Designing a minibinder against ribosomal protein bL21

The target is large ribosomal subunit protein bL21 from the Parcubacteria group.

Target sequence: MFAIIETGGKQYKVTSGEKLKVEKLGLKAGESVMFENVLLTNDGKETMIGQPYLKGTAVKAKVLAEGKDKKKIVFRFHSKTRYRKLKGHRQQHTLIEIETVA

Starting binder sequence: GEFSEAELKKLMRNIQNLKALIARRARKIIEEVEEDEEESEEEKRRKRRIARRIRRRAENLFDAVVKKGNPTKKILNKMIDLLVALAELNQ

A model of the two together, with the target as the first chain:
Amino acid sequence: MFAIIETGGKQYKVTSGEKLKVEKLGLKAGESVMFENVLLTNDGKETMIGQPYLKGTAVKAKVLAEGKDKKKIVFRFHSKTRYRKLKGHRQQHTLIEIETVA
Amino acid sequence: GEFSEAELKKLMRNIQNLKALIARRARKIIEEVEEDEEESEEEKRRKRRIARRIRRRAENLFDAVVKKGNPTKKILNKMIDLLVALAELNQ
């Protein structure tokens, strides 16, 4: 069984027990979150599809951590100097664990 | 399996709703990619191209269903796969 949720302007395919990074939620580790913007659920037999969101459906998750990505190895950028003032912010994300898809 | 008239209507509605969700998500990806200052122009073009291709495929699947008047579970599953592909493109 899986769902597709929308949060922070992005979609995520989620299943119970899954850990994933989503756009920053501004929550602390240990807090619970309910994602009410559910686009689709699929239980292997039946698919429920939103217009755009399913009513009365939510995905519950637990915040594991709030943080920034580890720096990746960065290739040389031709436009790096253009950026420096615009790229002052690192991408922020929240690590969550999906508790229930329902 | 064989579908009743009510089940066929539900299946057609689901396929139509998936087409709409795919189109909405593809448009959002294209807009978000243009605003992303962290990615190279080559990667932005690749993501936009893939999003447009997925949208077109969903449109073609829907048009085929409308032309034949015969929605199938197989087509529904293909549309679900397309929405999943869009979700994974932006992860």

All structures and binding outcomes here are computed predictions, with no experimental measurements behind them.

Q: Binder Ala87, in helix 3, rests against target Gln11. What is the expected effect of A87T on binding?

A: It is expected to enhance binding greatly, and is carried forward. Thr87 still meets Gln11. Binder Asn17 and Leu21 gain contact with target Ile49, while binder Arg25 loses its hydrogen bond to Gln11. A slightly larger side chain may seat the binder better, though the contacts hardly explain so large a gain.

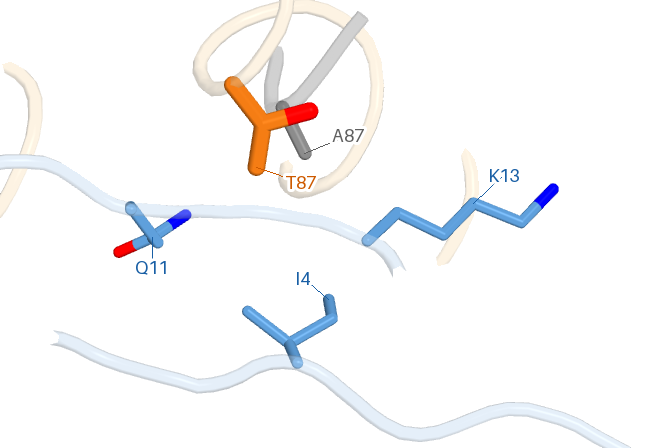
A87T, with the old side chain gray, the new one orange, and target Ile4, Gln11 and Lys13 blue. In every panel, a dashed line is a polar contact in that particular model; only those that persist from model to model count as bonds in the text.

Q: In helix 1, binder Arg24 and Lys28 form salt bridges with target Glu6, and Arg24 also touches target Pro52 and hydrogen-bonds to Tyr53. Binder Leu76, in helix 3, grazes target Thr47 and Ile49. Is predicted binding diminished in the R24M/K28M/L76V variant?

A: Yes, severely, and no reliable bound arrangement emerges. Uncharged methionines cannot form the salt bridges, a plausible cause, although no mutation is tested alone.

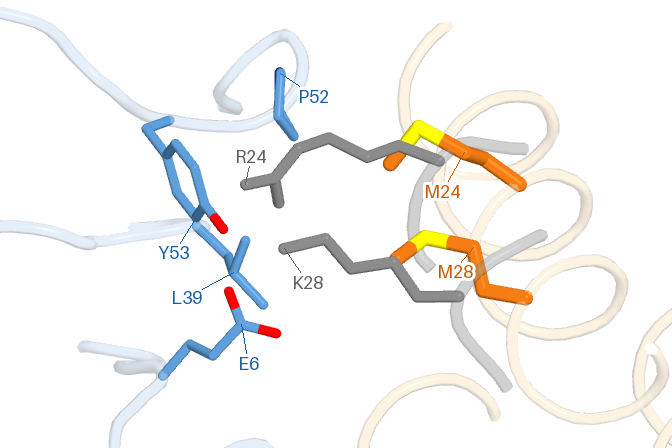
R24M and K28M beside target Glu6, Leu39, Pro52 and Tyr53.

Q: Binder Lys67, in helix 2, has no lasting target contact. Is K67R expected to increase affinity?

A: No; little change is expected, and Lys67 stays. Arginine keeps the charge and likewise finds no partner on the target.

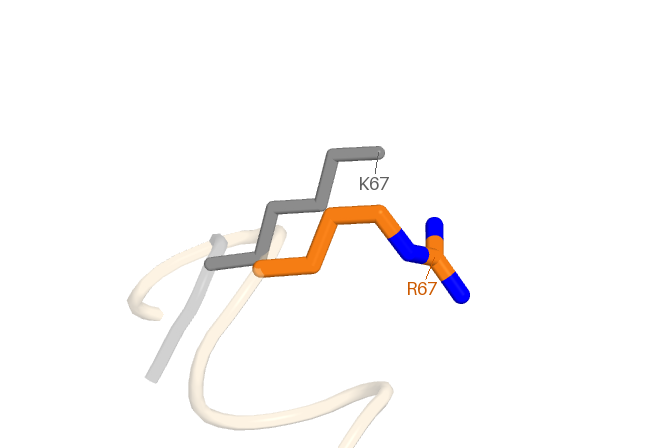
K67R, with no target residue near enough to draw.

Q: Binder Leu21, in helix 1, nestles against target Leu39, Ile49 and Pro52. Binder Glu38, in a loop, brushes target Gly88, and binder Leu83, in helix 3, meets target Ile4. Any predicted binding penalty from L21I/E38R/L83Q?

A: Yes, a penalty. Ile21 retains only Pro52, Arg38 reaches target His89, and Gln83 keeps Ile4 while hydrogen-bonding to target Gln11. Binder Arg24 loses its bond to target Tyr53. The new contacts may not repay that loss and the thinner hydrophobic packing.

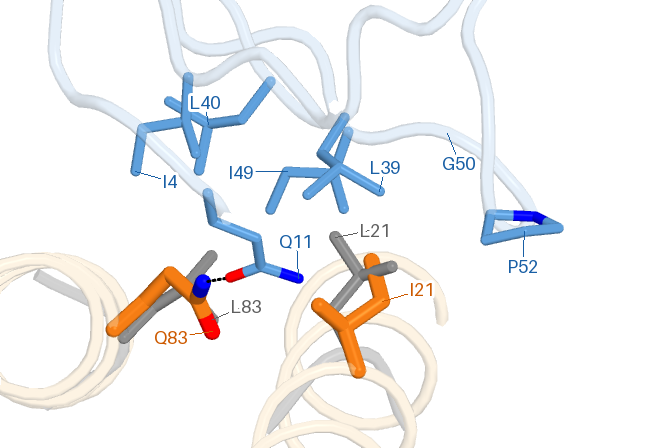
L21I and L83Q with target Ile4, Gln11, Leu39, Ile49 and Pro52.

Q: Binder Leu18, in helix 1, lies on target Ile49, which binder Leu21 touches along with target Leu39 and Pro52. Is the L18F/L21I variant likely to gain or lose affinity?

A: It is predicted to lose affinity. The binder shifts, with Phe18 on target Leu40 and Ile49, and Ile21 on target Gln11. Binder Lys10 loses its salt bridge to target Glu46, and binder Arg25 approaches the similarly charged target Lys10. Both replacements are hydrophobic, so shape is the probable difficulty.

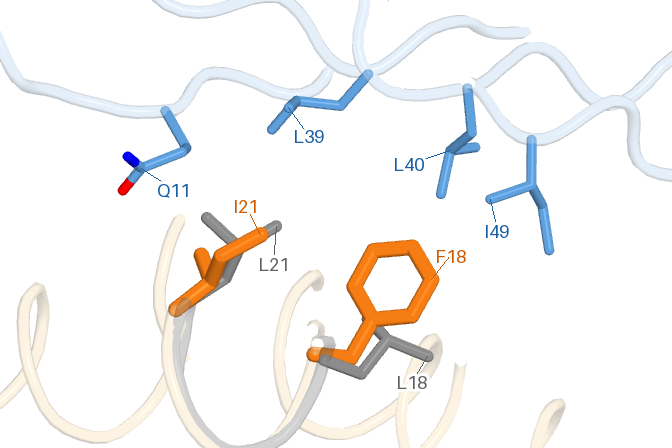
L18F and L21I near target Gln11, Leu39, Leu40 and Ile49, with the old binder overlaid on the new pose.

Q: What is the expected effect of L21D alone, replacing the binder leucine that contacts target Leu39, Ile49 and Pro52?

A: It is expected to diminish binding sharply. The binder cannot be placed with confidence, probably because burying a carboxylate among nonpolar side chains strips away its water without offering a partner.

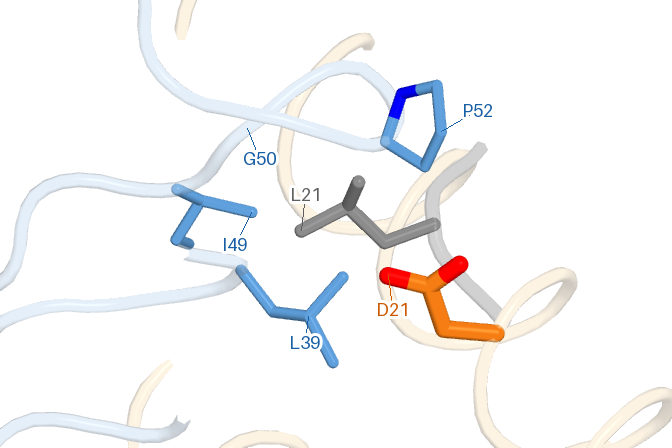
L21D beside target Leu39, Ile49, Gly50 and Pro52.

Q: In helix 1, binder Asn14 touches target Ile49, and binder Asn17 touches target Ile49 and Gln51. Binder Leu83 sits on target Ile4. Is predicted binding diminished in the N14E/N17L/L83F variant?

A: Yes, it is diminished. Glu14 and Leu17 keep those partners and Phe83 adds target Gln11 and Leu39, but binder Leu21 loses Leu39 and Ile49. The ring may crowd Leu21 out, or Glu14 may repel target Glu46; these effects are not separated.

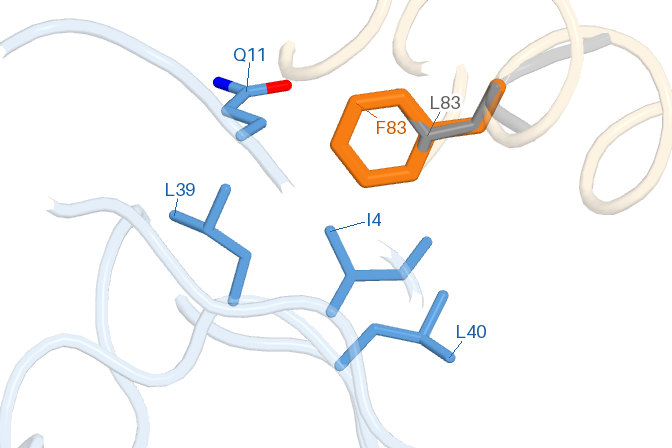
L83F near target Ile4, Gln11, Leu39 and Leu40, with the old binder overlaid on the new pose.

Q: Binder Lys28 pairs with target Glu6, and binder Leu83 contacts target Ile4. Is K28R/L83N expected to increase affinity?

A: No; a large decrease is expected, with no dependable model of the complex. Since arginine preserves the charge, the short, polar Asn83 at a hydrophobic contact is the likelier cause, though either mutation could contribute.

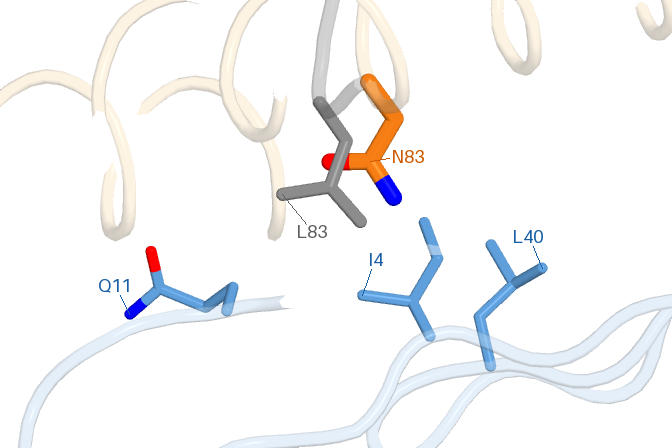
L83N beside target Ile4, Gln11 and Leu40.

Q: Binder Thr87 lies against target Gln11. Any predicted binding penalty from T87V?

A: None, and no bonus either, so Thr87 stays. Val87 touches target Ile4, Gln11 and Tyr12, while binder Leu21 loses target Ile49. Valine resembles threonine in shape, suggesting that a small branched side chain matters more here than a hydroxyl.

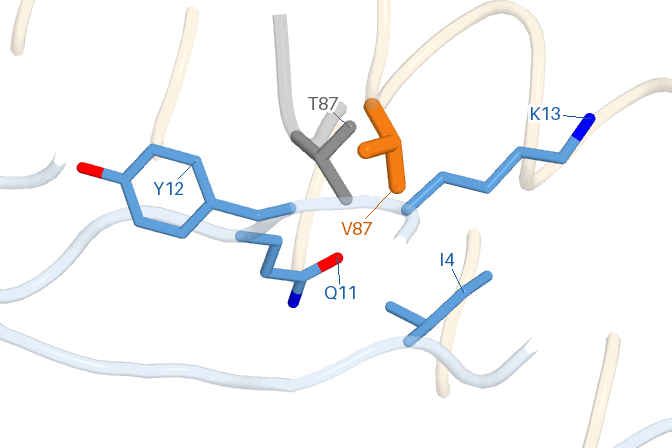
T87V with target Ile4, Gln11, Tyr12 and Lys13.

Q: Binder Leu21 sits among target Leu39, Ile49 and Pro52, while binder Glu38 skims target Gly88. Is the L21F/E38Q variant likely to gain or lose affinity?

A: It is predicted to lose a great deal, and its placement on the target is uncertain. Phenylalanine may be too bulky for leucine's space, although E38Q cannot be ruled out.

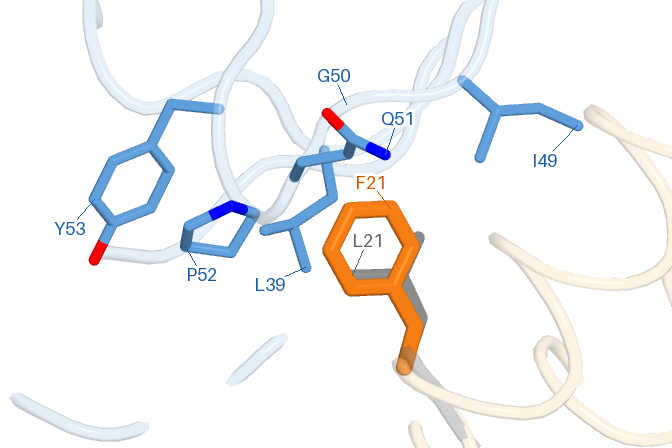
L21F near target Leu39, Ile49, Pro52 and Tyr53, with the variant overlaid on the earlier pose.

Q: Binder Asn17 contacts target Ile49 and Gln51, and binder Glu38 only just reaches target Gly88. What is the expected effect of N17L/E38D?

A: It is expected to enhance binding, and becomes the best design so far. Leu17 keeps both partners, and Asp38 grazes target His89. Leucine plausibly suits the nonpolar Ile49 better, but it is not isolated here, and any benefit was outweighed alongside N14E and L83F.

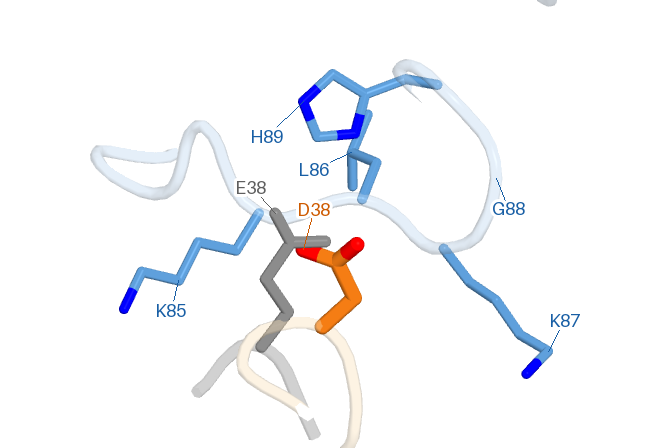
E38D beside target Lys85, Leu86, Lys87, Gly88 and His89.

Q: Binder Lys10, in helix 1, forms a salt bridge with target Glu46, and the binder's loop residue Glu37 brushes target Lys85. Is predicted binding diminished in the K10F/E37I variant?

A: Yes, greatly. Phe10 finds no stable contact, Ile37 meets target Lys72 and Gly88, and the binder shifts. Binder Asp38 gains a salt bridge to target Arg90, but binder Leu17, Leu18 and Leu21 all leave target Ile49. Loop contacts seem a poor trade for anchoring helix 1.

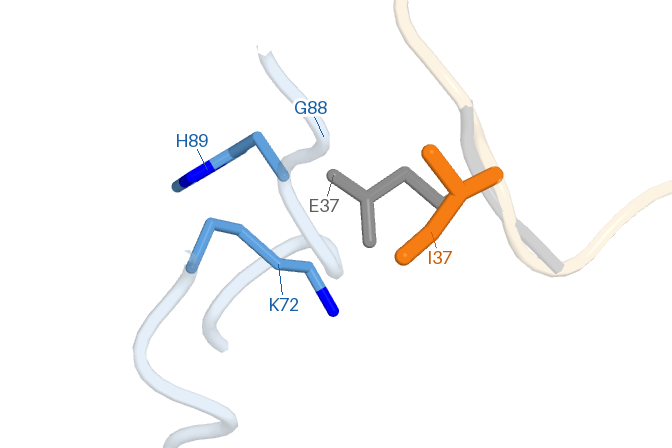
E37I near target Lys72, Gly88 and His89, with the old binder overlaid on the new pose.

Q: Binder Asn14 touches target Ile49. Binder Arg25, also in helix 1, contacts target Gln11 and hydrogen-bonds to the backbone of target Gly9. Binder Asp81, in helix 3, has no regular target partner. Is N14K/R25T/D81G expected to increase affinity?

A: Yes, an increase is expected, and all three are carried forward. Lys14 keeps Ile49, hydrogen-bonds to the backbone of target Thr47, and takes over the salt bridge to target Glu46 from binder Lys10. Thr25 retains only Gln11, and Gly81 stays out of contact. The new interactions of Lys14 are a plausible explanation, but credit belongs to the set.

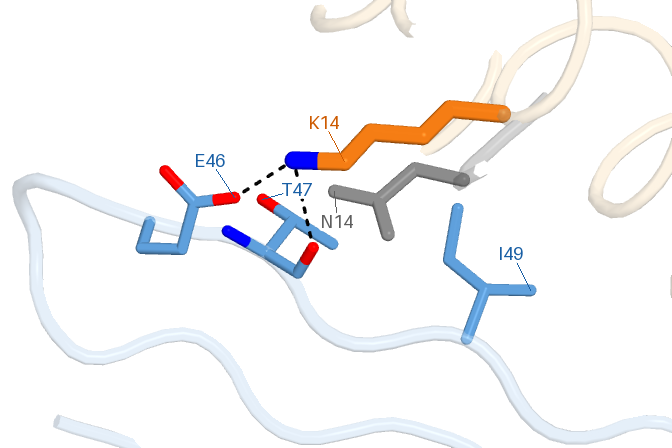
N14K with target Glu46, Thr47 and Ile49.

Q: Binder Ile50, in helix 2, makes no consistent target contact, while binder Val84, in helix 3, rests on target Phe2 and Lys13. Any predicted binding penalty from I50T/V84I?

A: None, and no bonus either, so neither is kept. Thr50 remains without a partner and Ile84 touches the same pair, so its extra carbon apparently adds little.

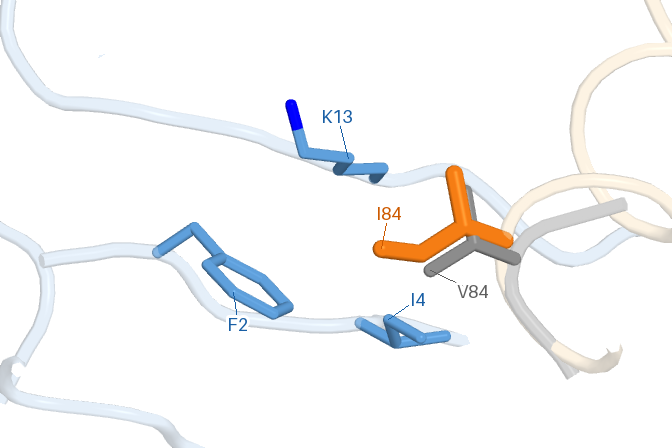
V84I beside target Phe2, Ile4 and Lys13.

Q: Binder Arg13, in helix 1, hydrogen-bonds to target Gln51. Is the R13L variant likely to gain or lose affinity?

A: Likely neither; predicted affinity holds, and Arg13 stays. Leu13 loses the contact, suggesting that this hydrogen bond contributes little, perhaps because water readily replaces it.

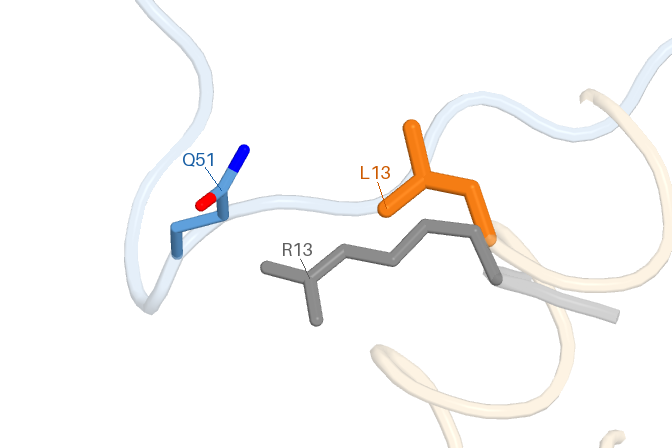
R13L beside target Gln51.

Q: Binder Thr25 leans on target Gln11. What is the expected effect of T25S?

A: It is expected to have essentially no effect, and is not adopted. Ser25 still touches Gln11, although binder Asn90 loses a hydrogen bond to that residue. Threonine's methyl group appears dispensable.

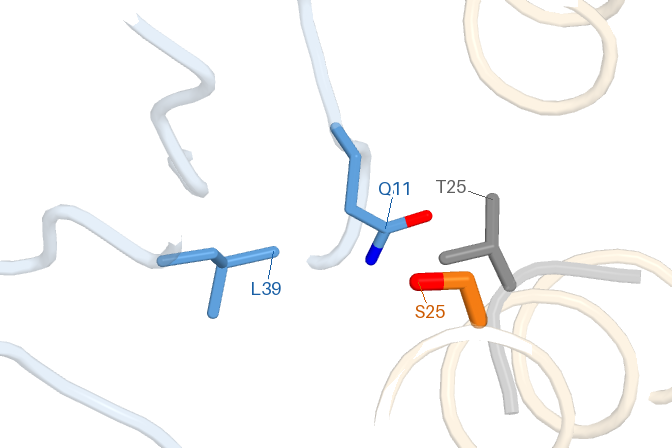
T25S with target Gln11 and Leu39.

The best design overall carries N14K, N17L, R25T, E38D, D81G and A87T, and is predicted to bind far better than the starting design, with a confidently modelled interface.

Final sequence: GEFSEAELKKLMRKIQLLKALIARTARKIIEEVEEDEDESEEEKRRKRRIARRIRRRAENLFDAVVKKGNPTKKILNKMIGLLVALTELNQ

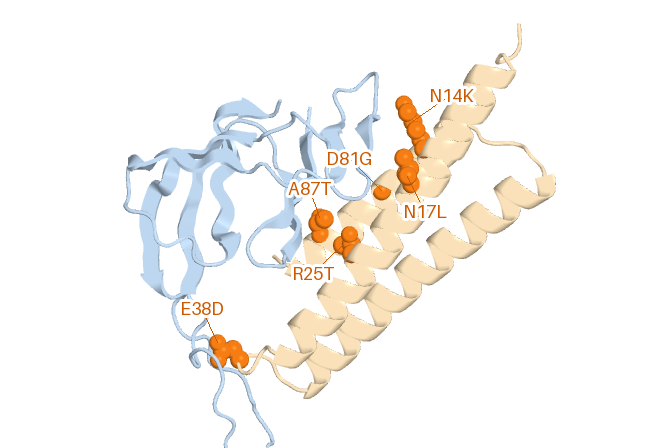
The final complex, with the target pale blue, the binder pale orange, and side chains that differ from the start as orange spheres.

The predictions favor a binder whose helix 1 lays leucines at 17, 18 and 21 across the patch formed by target Leu39, Ile49 and Pro52. Positive side chains flank them: binder Lys14 reaches target Glu46, and binder Arg24 and Lys28 face target Glu6. On helix 3, they favor leucine at 83, valine or isoleucine at 84, and a small branched residue, threonine or valine, at 87, together covering target Phe2, Ile4 and Gln11 through Lys13. Binder positions 13, 25, 50 and 67 tolerate the changes tried.

The predictions most clearly disfavor a negative charge at binder position 21. On the less direct evidence of combined mutations, they also argue against reshaping the leucines at 18 and 21, putting polar or aromatic residues at 83, and leaving target Glu6 or Glu46 without a positive partner.